The target was spore coat protein from Clostridia, possibly a single domain of it.

Target sequence (residues cited without a prefix): MANQKQQIAVKNLLSLNDILGAEKLCYEKLEAYIEQAKDKELIALLTDLKQSAQAHYGAVYNYLKSHQQ

Starting antibody Fv (heavy chain H:, light chain L:, each numbered sequentially): VH: QVQLVESGGGVVQPGRSLRLSCAASGFTFSDYSMHWVRQAPGKGLEWVAVMRYDNLYEDYVDSVKGRFTISRDNSKNTLYLQMNRLRAEDTAVYYCARRKRPTFWDENPSKHYGLDVWGQGTTVTVSS VL: DIQMTQSPSSLSASVGDRVTITCRASQGIVFQLGWYQQKPGKAPKRLIYADDNLESGVPSRFSGSGSGTEFTLTISSVQPEDFVTYYCLQSNSYPYTFGGGTKVEIK

Predicted starting complex, target first:
Amino acid sequence: MANQKQQIAVKNLLSLNDILGAEKLCYEKLEAYIEQAKDKELIALLTDLKQSAQAHYGAVYNYLKSHQQ
Amino acid sequence: QVQLVESGGGVVQPGRSLRLSCAASGFTFSDYSMHWVRQAPGKGLEWVAVMRYDNLYEDYVDSVKGRFTISRDNSKNTLYLQMNRLRAEDTAVYYCARRKRPTFWDENPSKHYGLDVWGQGTTVTVSS
Amino acid sequence: DIQMTQSPSSLSASVGDRVTITCRASQGIVFQLGWYQQKPGKAPKRLIYADDNLESGVPSRFSGSGSGTEFTLTISSVQPEDFVTYYCLQSNSYPYTFGGGTKVEIK
């Protein structure tokens, strides 16, 4: 029972760490795209997506922080 | 070596104008957004203004809007701050600082967040 | 505008002490918090970028931690040259804003 709980928690931890990395990469690429875009509607969309990546990262980070020893 | 050197500070009366310059060397100036940051005597740091690397975007702290104008000349590797209608509360050391534009090619883009290199500052004193 | 609340405003320490300085942001600034050191009469120098990354050439006794709204600069064993002033900076949105500063003084 304890080994099965740890295995499930380890899989969740690995998945959440992958999500953190993906959100950071998404944020970094969106910043570069915004600086090169000229269309105002595209810039607005990319900015919304960038801010979402920040929020997703923060939420996952806080979840992991609150569930660590 | 990467260097930023401010000049143009001095003592002036309220209501007068000054123009600050920041000469850049040792890096590709047009790859960087440039910032002015000031520090009143005995006080903390206050961000003042930005001019984006391409001359197409600028912004200011509210207390200087309408009085200060930031500009840059990429052909001379120089940043400027035109300060009009100076007030006593504008008395400070003025620093220029840089931030690299984001690019697709960066292997570590987050290293370029914030202000990585600063000049030594130039002093502006506004007193009657 | 994003307000940065830095604490303490000053502290006293002896050489070798562990020093901790905190900044709290009024809204989330993930990836865009930096820590700066300023010696008297000198320009600020960046120590930490992007929340918790150590700048090249900065001693390993300095570390940053946190993300989102609460951030900490730690000096694991304070050295004589570290008794100076420290600032956090958010560079997430204009206007950029600094914390009020922390002066680290020798006890």
């Amino acid at each position: 029972m304890a080994n099965q709980k740890q295995q499930i928690a380890v899989k969740n931890l690995l998945s959440l760490n992958d999500i953190l990395g993906a959100e950071k990469l998404c944020y970094e690429k969106l910043e570069a795209y915004i600086e090169q875009a000229k269309d105002k509607e595209l810039i607005a969309l990319l900015t919304d997506l960038k801010q979402s990546a920040q929020a997703h990262y923060g939420a996952v980070y806080n979840y992991l922080k609150s569930h660590q020893q | 070596q990467v260097q930023l050197v401010e000049s143009g500070g001095g003592v002036v009366q309220p209501g007068r104008s000054l123009r600050l310059s920041c000469a850049a060397s040792g890096f590709t100036f047009s790859d960087y957004s440039m910032h002015w940051v000031r520090q009143a005597p005995g006080k903390g740091l206050e961000w003042v203004a930005v001019m984006r690397y391409d001359n197409l975007y600028e912004d200011y702290v509210d207390s200087v809007k309408g009085r200060f104008t930031i500009s840059r000349d990429n052909s001379k590797n120089t940043l400027y701050l035109q300060m009009n209608r100076l007030r006593a509360e504008d008395t400070a050391v003025y620093y220029c600082a840089r931030r690299k534009r984001p690019t697709f090619w960066d292997e570590n883009p987050s290293k370029h967040y914030g202000l990585d290199v600063w000049g030594q500052g130039t002093t502006v004193t506004v007193s009657s | 505008d994003i307000q940065m609340t830095q604490s303490p405003s000053s502290l006293s320490a002896s050489v070798g002490d562990r020093v901790t300085i905190t900044c709290r942001a009024s809204q989330g600034i993930v990836f865009q918090l930096g820590w700066y050191q300023q010696k008297p009469g000198k320009a600020p120098k960046r120590l930490i970028y992007a929340d918790d990354n150590l700048e090249s050439g900065v001693p390993s006794r300095f570390s940053g931690s946190g993300s989102g709204t609460e951030f900490t600069l730690t000096i694991s064993s304070v050295q004589p040259e570290d008794f100076v002033t420290y600032y956090c900076l958010q560079s997430n949105s204009y206007p950029y804003t600094f914390g009020g500063g922390t002066k680290v003084e020798i006890k």

All structures and binding effects described here came from computational prediction, with none measured at the bench.

Trial 1 introduced L:I29V, and the binder was predicted to be tighter than the starting design. Both isoleucine and valine only grazed Gln54 from CDR-L1, so the contacts did not explain the gain. This variant became the parent, the best design so far.

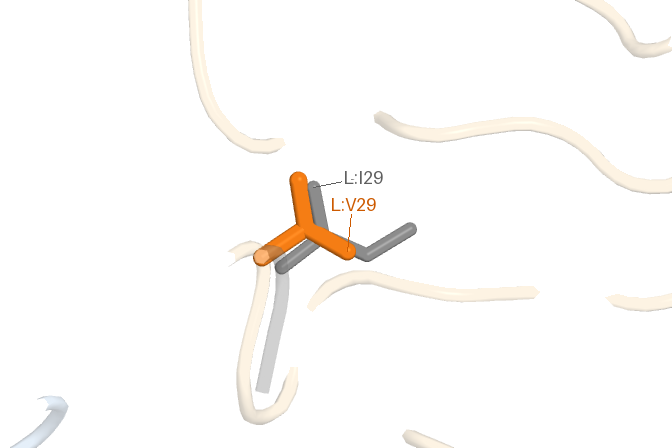
L:I29V, with no target residue close enough to draw; close-ups show old side chains in gray, new ones in orange and target residues in blue. Each close-up shows one of several predicted models, with close polar atoms joined by dashes; only those that persist from model to model count as bonds in the text.

In trial 2, placing H:Y113I/L:V30K in the parent shifted predicted binding very unfavorably. H:Tyr113 in CDR-H3 had rested against Tyr27, and L:Val30 in CDR-L1 against Gln54 and Tyr57. The variant could not be placed reliably, and either lost packing partner might have been responsible.

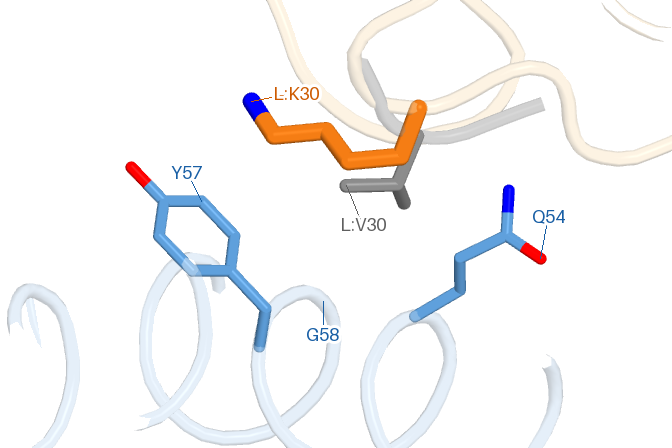
L:V30K beside Gln54, Tyr57 and Gly58.

In trial 3, L:F31E appeared to leave the modelled binder far worse at binding. L:Phe31 in CDR-L1 had packed against Lys24, Tyr27, Gln54 and Tyr57. No dependable complex emerged with glutamate, suggesting that a small charged group could not replace a ring between two tyrosines.

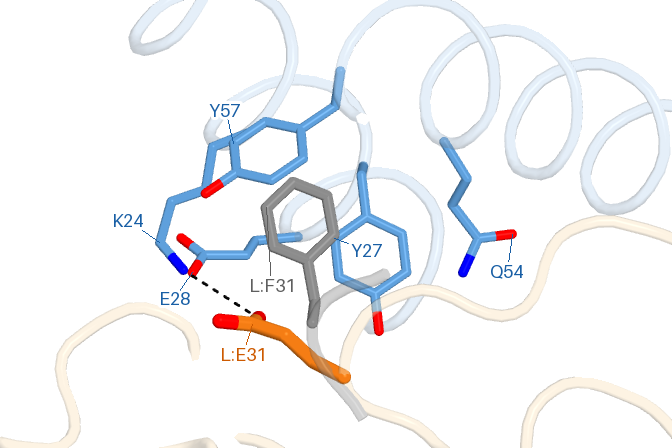
L:F31E among Lys24, Tyr27, Glu28, Gln54 and Tyr57.

Trial 4, H:F104V/L:Q32Y, was expected to make the binder stick much less tightly. H:Phe104 in CDR-H3 had covered Tyr33 and Gln36, while L:Gln32 in CDR-L1 had hydrogen-bonded to Tyr27. With the new pose uncertain, the two effects could not be separated.

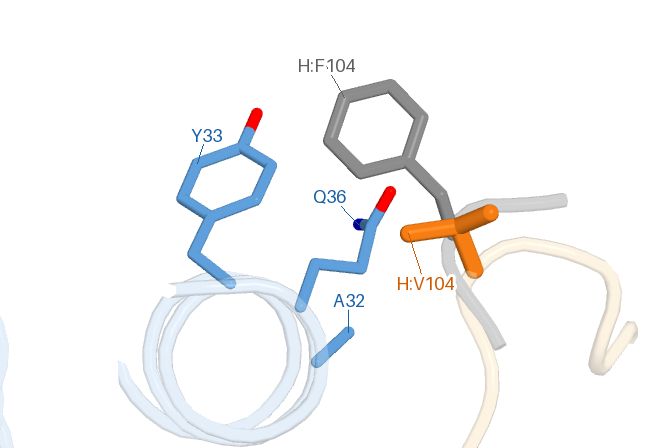
H:F104V beside Ala32, Tyr33 and Gln36.

Trial 5 combined H:L56H/H:P102M/L:N92S/L:S93L, giving a binder predicted to be tighter than the parent. In CDR-H2, H:His56 met Lys38, where leucine had made no lasting contact. In CDR-H3, H:Met102 kept proline's packing on Glu31 and added packing and a backbone hydrogen bond at Glu35. In CDR-L3, L:Ser92 preserved the Gln54 hydrogen bond and bonded Lys50 through its backbone, while L:Leu93 newly reached Gln51.

The pose also shifted. H:Arg52 gained bonds to the backbone of Ile34 and Ala37, H:Tyr53 switched from the Glu35 side chain to its backbone, and L:Gly66 lost a bond to Tyr61. No single mutation could be credited, and all four entered the parent.

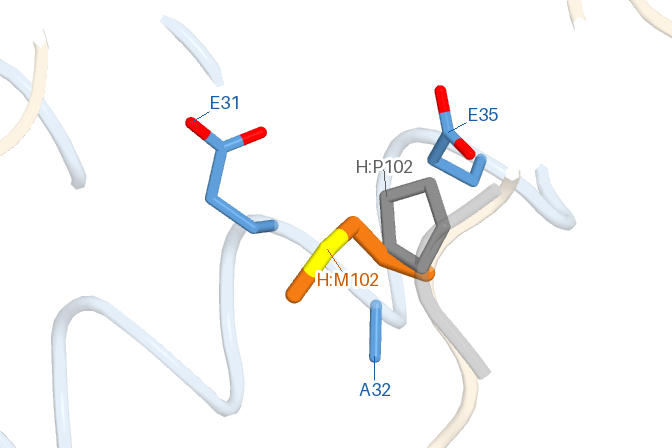
H:P102M beside Glu31, Ala32 and Glu35.

In trial 6, adding H:R52K/H:Y53F/L:G28L/L:L93Y moved predicted binding unfavorably. In CDR-H2, H:Arg52 had bonded the backbone of Ile34, Glu35 and Ala37, but lysine held only Ile34. H:Phe53 lacked the hydroxyl that had bonded Glu35. L:Leu28 and L:Tyr93 both enlarged their contacts around Gln54, and H:Asp54 gained a salt bridge to Lys38, but the lost backbone bonds apparently mattered more.

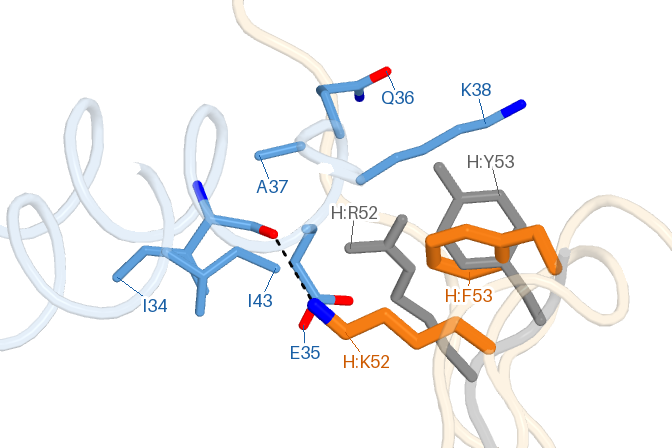
H:R52K/H:Y53F near Ile34, Glu35, Ala37 and Lys38.

In trial 7, H:F104A seemed to leave the modelled binder no better or worse. Alanine gave up the ring's packing on Ala32, Tyr33 and Gln36 and made a backbone hydrogen bond to Lys29. The ring looked dispensable in this parent, which stayed unchanged.

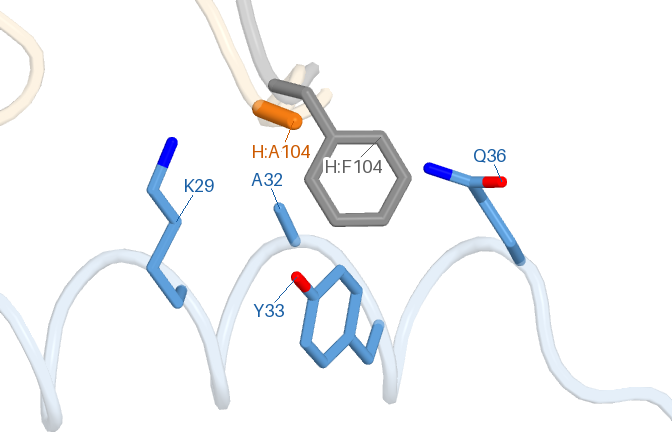
H:F104A beside Lys29, Ala32, Tyr33 and Gln36.

Trial 8, H:Y53F/L:V29E, was expected to make the binder stick less tightly. L:Glu29 reached Gln54, Tyr57 and Gly58 and made a backbone bond to Gln54, but L:Val30 lost its own. Packing by H:Met102 on Glu31 and H:Tyr113 on Tyr27 also disappeared. H:Phe53 again lacked the Glu35 bond, a plausible but unisolated cause.

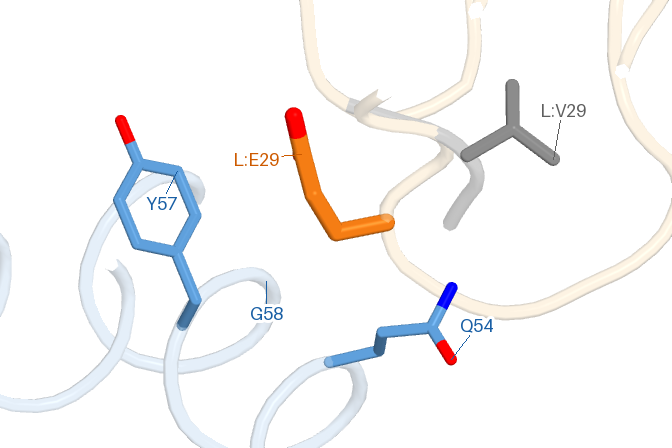
L:V29E near Gln54, Tyr57 and Gly58, with the old binder overlaid on the new pose.

Trial 9 carried H:R99K/H:P109R/L:V30G/L:L93P, and the binder was predicted to be far looser than the parent. In CDR-H3, H:Lys99 and H:Arg109 formed salt bridges with Glu35 and Glu28, respectively. However, L:Gly30 lost valine's packing on Gln54 and Tyr57, L:Pro93 only brushed Lys50 and Gln51, and H:Phe104 slid toward Leu25 and Lys29. Charge pairing apparently could not offset the lost packing.

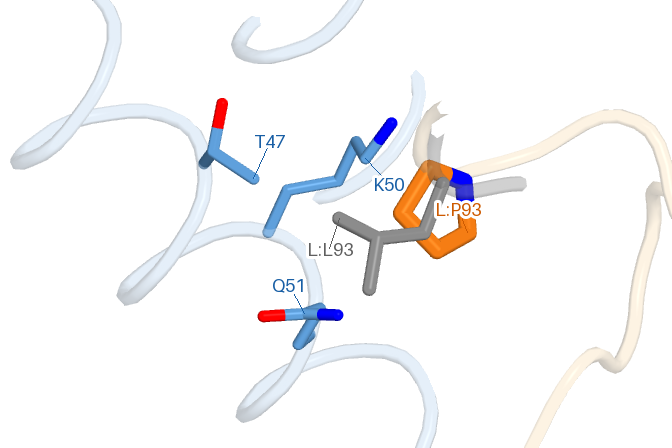
L:L93P beside Thr47, Lys50 and Gln51.

In trial 10, H:Y57Q/H:M102L/H:F104A/H:H112S left predicted binding about where it was. H:Gln57 in CDR-H2 loosened tyrosine's contact with Ile43, H:Leu102 kept Glu31 but traded Glu35 for Ala32, and H:Ala104 only skimmed the helix. H:112 had no stable target contact either way. These losses seemed tolerable together, but the parent was retained.

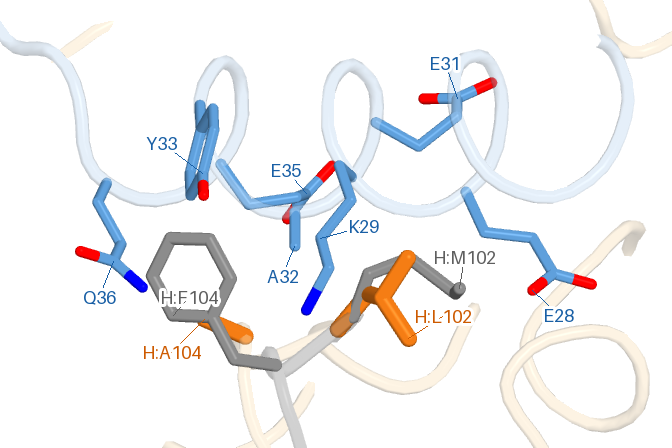
H:M102L/H:F104A along Lys29, Glu31, Ala32, Tyr33, Glu35 and Gln36.

In trial 11, L:F31H appeared to make the modelled binder much worse at binding. Histidine kept Lys24 but lost Tyr27 and Tyr57, and packing by H:Tyr53, H:Pro109 and H:Tyr113 vanished too. Together with the glutamate result, this suggested that the site needed a large nonpolar ring.

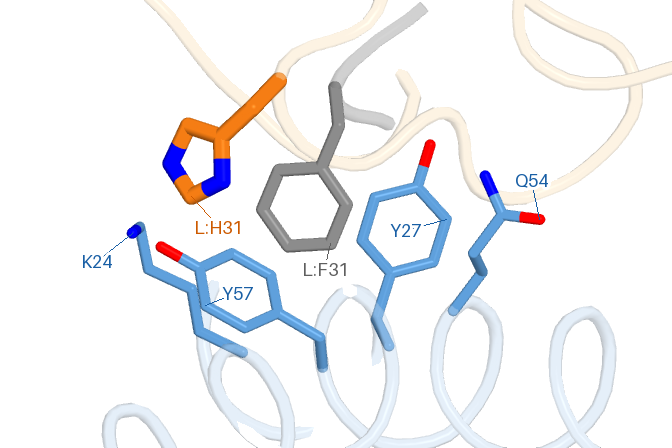
L:F31H among Lys24, Tyr27, Gln54 and Tyr57.

Trial 12, H:Y57I/L:Q32R, was expected to make the binder stick more tightly. H:Ile57 maintained the packing on Ile43. L:Gln32 had hydrogen-bonded to Tyr27 and Glu31; arginine kept the Tyr27 bond, lay against that ring and formed a salt bridge with Glu31, despite approaching the like-charged Lys50. H:Arg99 also gained a salt bridge to Glu35. Matching these glutamates plausibly helped, although neither mutation was tried alone. Both joined the parent.

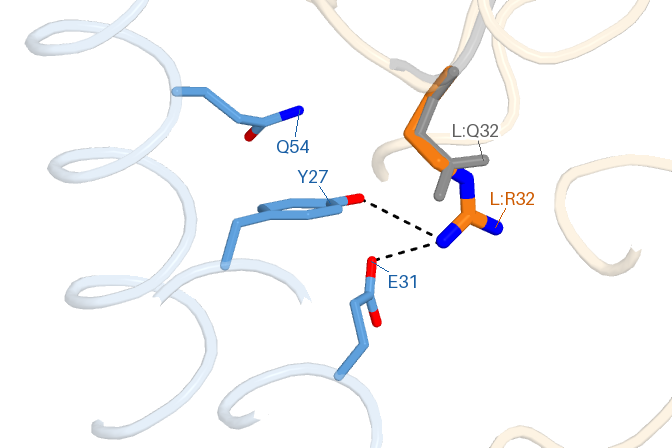
L:Q32R beside Tyr27, Glu31 and Gln54.

Trial 13 applied H:F104A to this new parent, and the binder was predicted to be looser. Alanine lost the packing on Ala32, Tyr33 and Gln36 and the backbone bond to Lys29, while H:Tyr113 left Tyr27. The contrast with trial 7 suggested that the ring's value depended on the surrounding sequence.

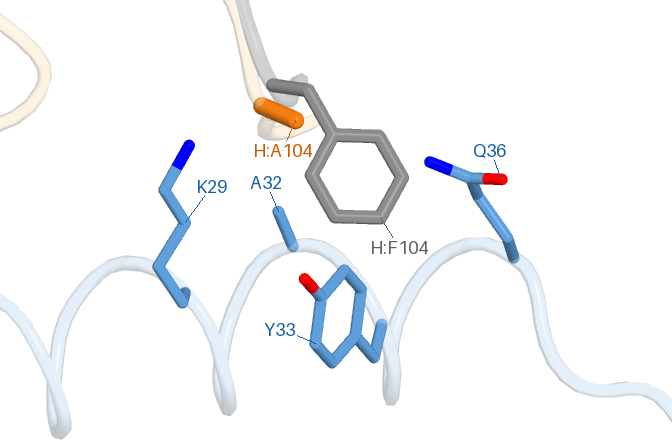
H:F104A near Lys29, Ala32, Tyr33 and Gln36.

In trial 14, H:W105E left predicted binding essentially unchanged. Neither side chain at this CDR-H3 position held onto the target, which probably explained the tolerance. H:Arg101 and H:Met102 gained hydrogen bonds to Gln36, but the mutation was not carried forward.

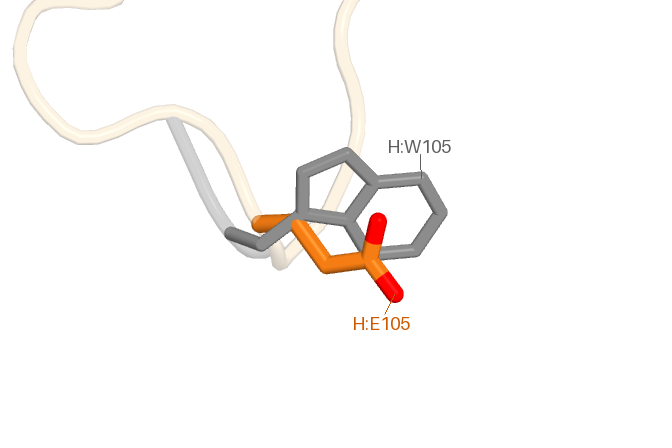
H:W105E, with no target residue near enough to draw.

In trial 15, H:R52Y/H:M102P appeared to leave the modelled binder far worse at binding, and no trustworthy pose resulted. Tyrosine could hardly reproduce arginine's three bonds to the target backbone, and proline has no backbone NH to donate. Proline had been tolerated in the starting design, making H:Arg52 the likelier loss, though this was not isolated.

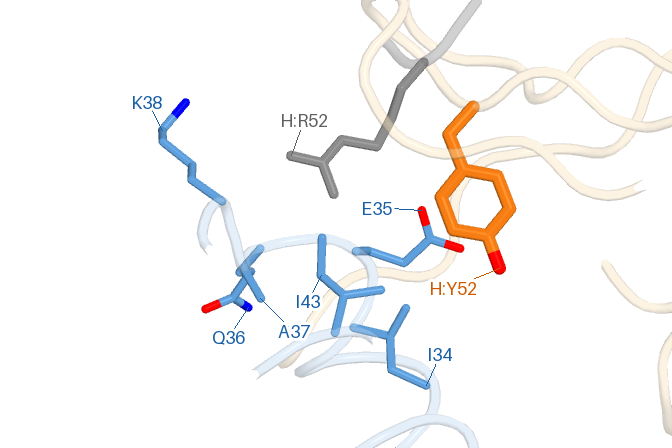
H:R52Y near Ile34, Glu35, Ala37 and Lys38.

Trial 16, L:S92R, was expected to make the binder stick far less tightly. Serine had bonded Lys50 and Gln54, whereas the arginine variant had no reliable placement. As asparagine had also fitted, arginine's bulk or its positive charge near Lys50 was the probable obstacle.

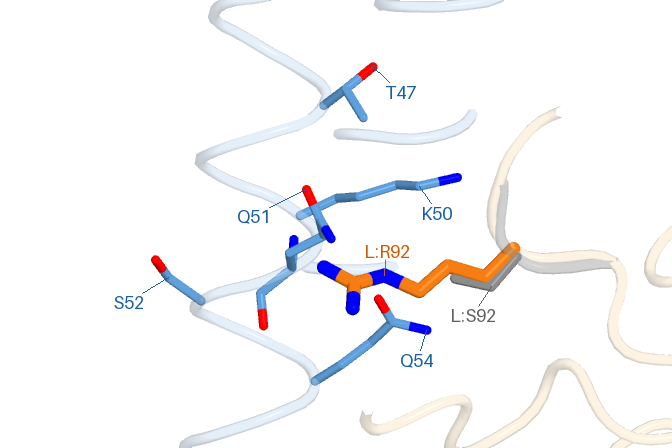
L:S92R near Lys50, Gln51 and Gln54, with the variant overlaid on the earlier design's pose.

Trial 17 paired H:F104A/H:W105E, for a binder predicted to be on par with the parent. Alanine again shed the ring's packing, and H:Glu105 made no lasting target contact. The contacts did not explain why the pair fared better than alanine alone, and the parent was kept.

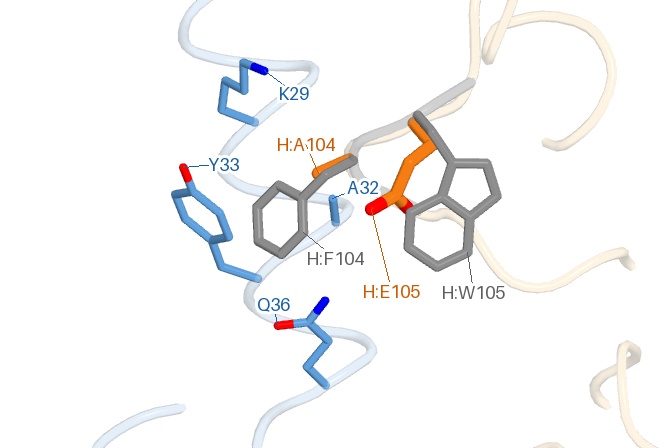
H:F104A/H:W105E near Lys29, Ala32, Tyr33 and Gln36.

In trial 18, placing L:F31Y/L:R32V/L:S92R/L:L93A in the parent shifted predicted binding very unfavorably. The mutations altered the ring between Tyr27 and Tyr57, removed the charge facing Glu31 and shortened the side chain on Gln51. No credible complex formed, but L:S92R had done that alone, so little could be inferred about the others.

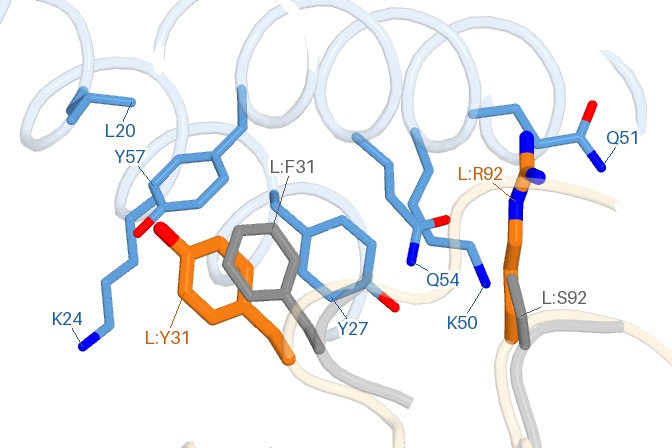
L:F31Y/L:S92R near Lys24, Tyr27, Lys50, Gln54 and Tyr57.

The best design overall came from trial 12 and carried H:L56H/H:Y57I/H:P102M and L:I29V/L:Q32R/L:N92S/L:S93L. It had a confidently modelled interface and was predicted to bind far better than the start.

Final sequence: VH: QVQLVESGGGVVQPGRSLRLSCAASGFTFSDYSMHWVRQAPGKGLEWVAVMRYDNHIEDYVDSVKGRFTISRDNSKNTLYLQMNRLRAEDTAVYYCARRKRMTFWDENPSKHYGLDVWGQGTTVTVSS VL: DIQMTQSPSSLSASVGDRVTITCRASQGVVFRLGWYQQKPGKAPKRLIYADDNLESGVPSRFSGSGSGTEFTLTISSVQPEDFVTYYCLQSSLYPYTFGGGTKVEIK

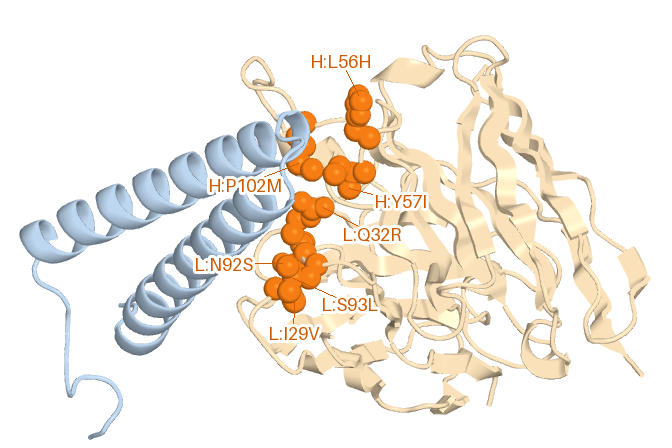
The whole final complex, with the target in pale blue, the binder in pale orange and side chains differing from the start as orange spheres.

For this target, the predictions most clearly favored phenylalanine at L:31, against Lys24, Tyr27 and Tyr57, and a small polar residue at L:92, by Lys50 and Gln54. Combined mutations also supported H:Arg52 and H:Tyr53 as hydrogen-bond donors to the backbone around Glu35, and L:Arg32 opposite Glu31. Nonpolar packing came from L:Val30 on Tyr57, L:Leu93 on Gln51, H:Ile57 on Ile43, H:Met102 on Glu31 and Glu35, and H:Tyr113 on Tyr27. H:Phe104 helped only in some backgrounds, and H:105 tolerated a charge. The predictions argued against glutamate or histidine at L:31, arginine at L:92, and giving up existing packing or backbone bonds in exchange for new contacts elsewhere.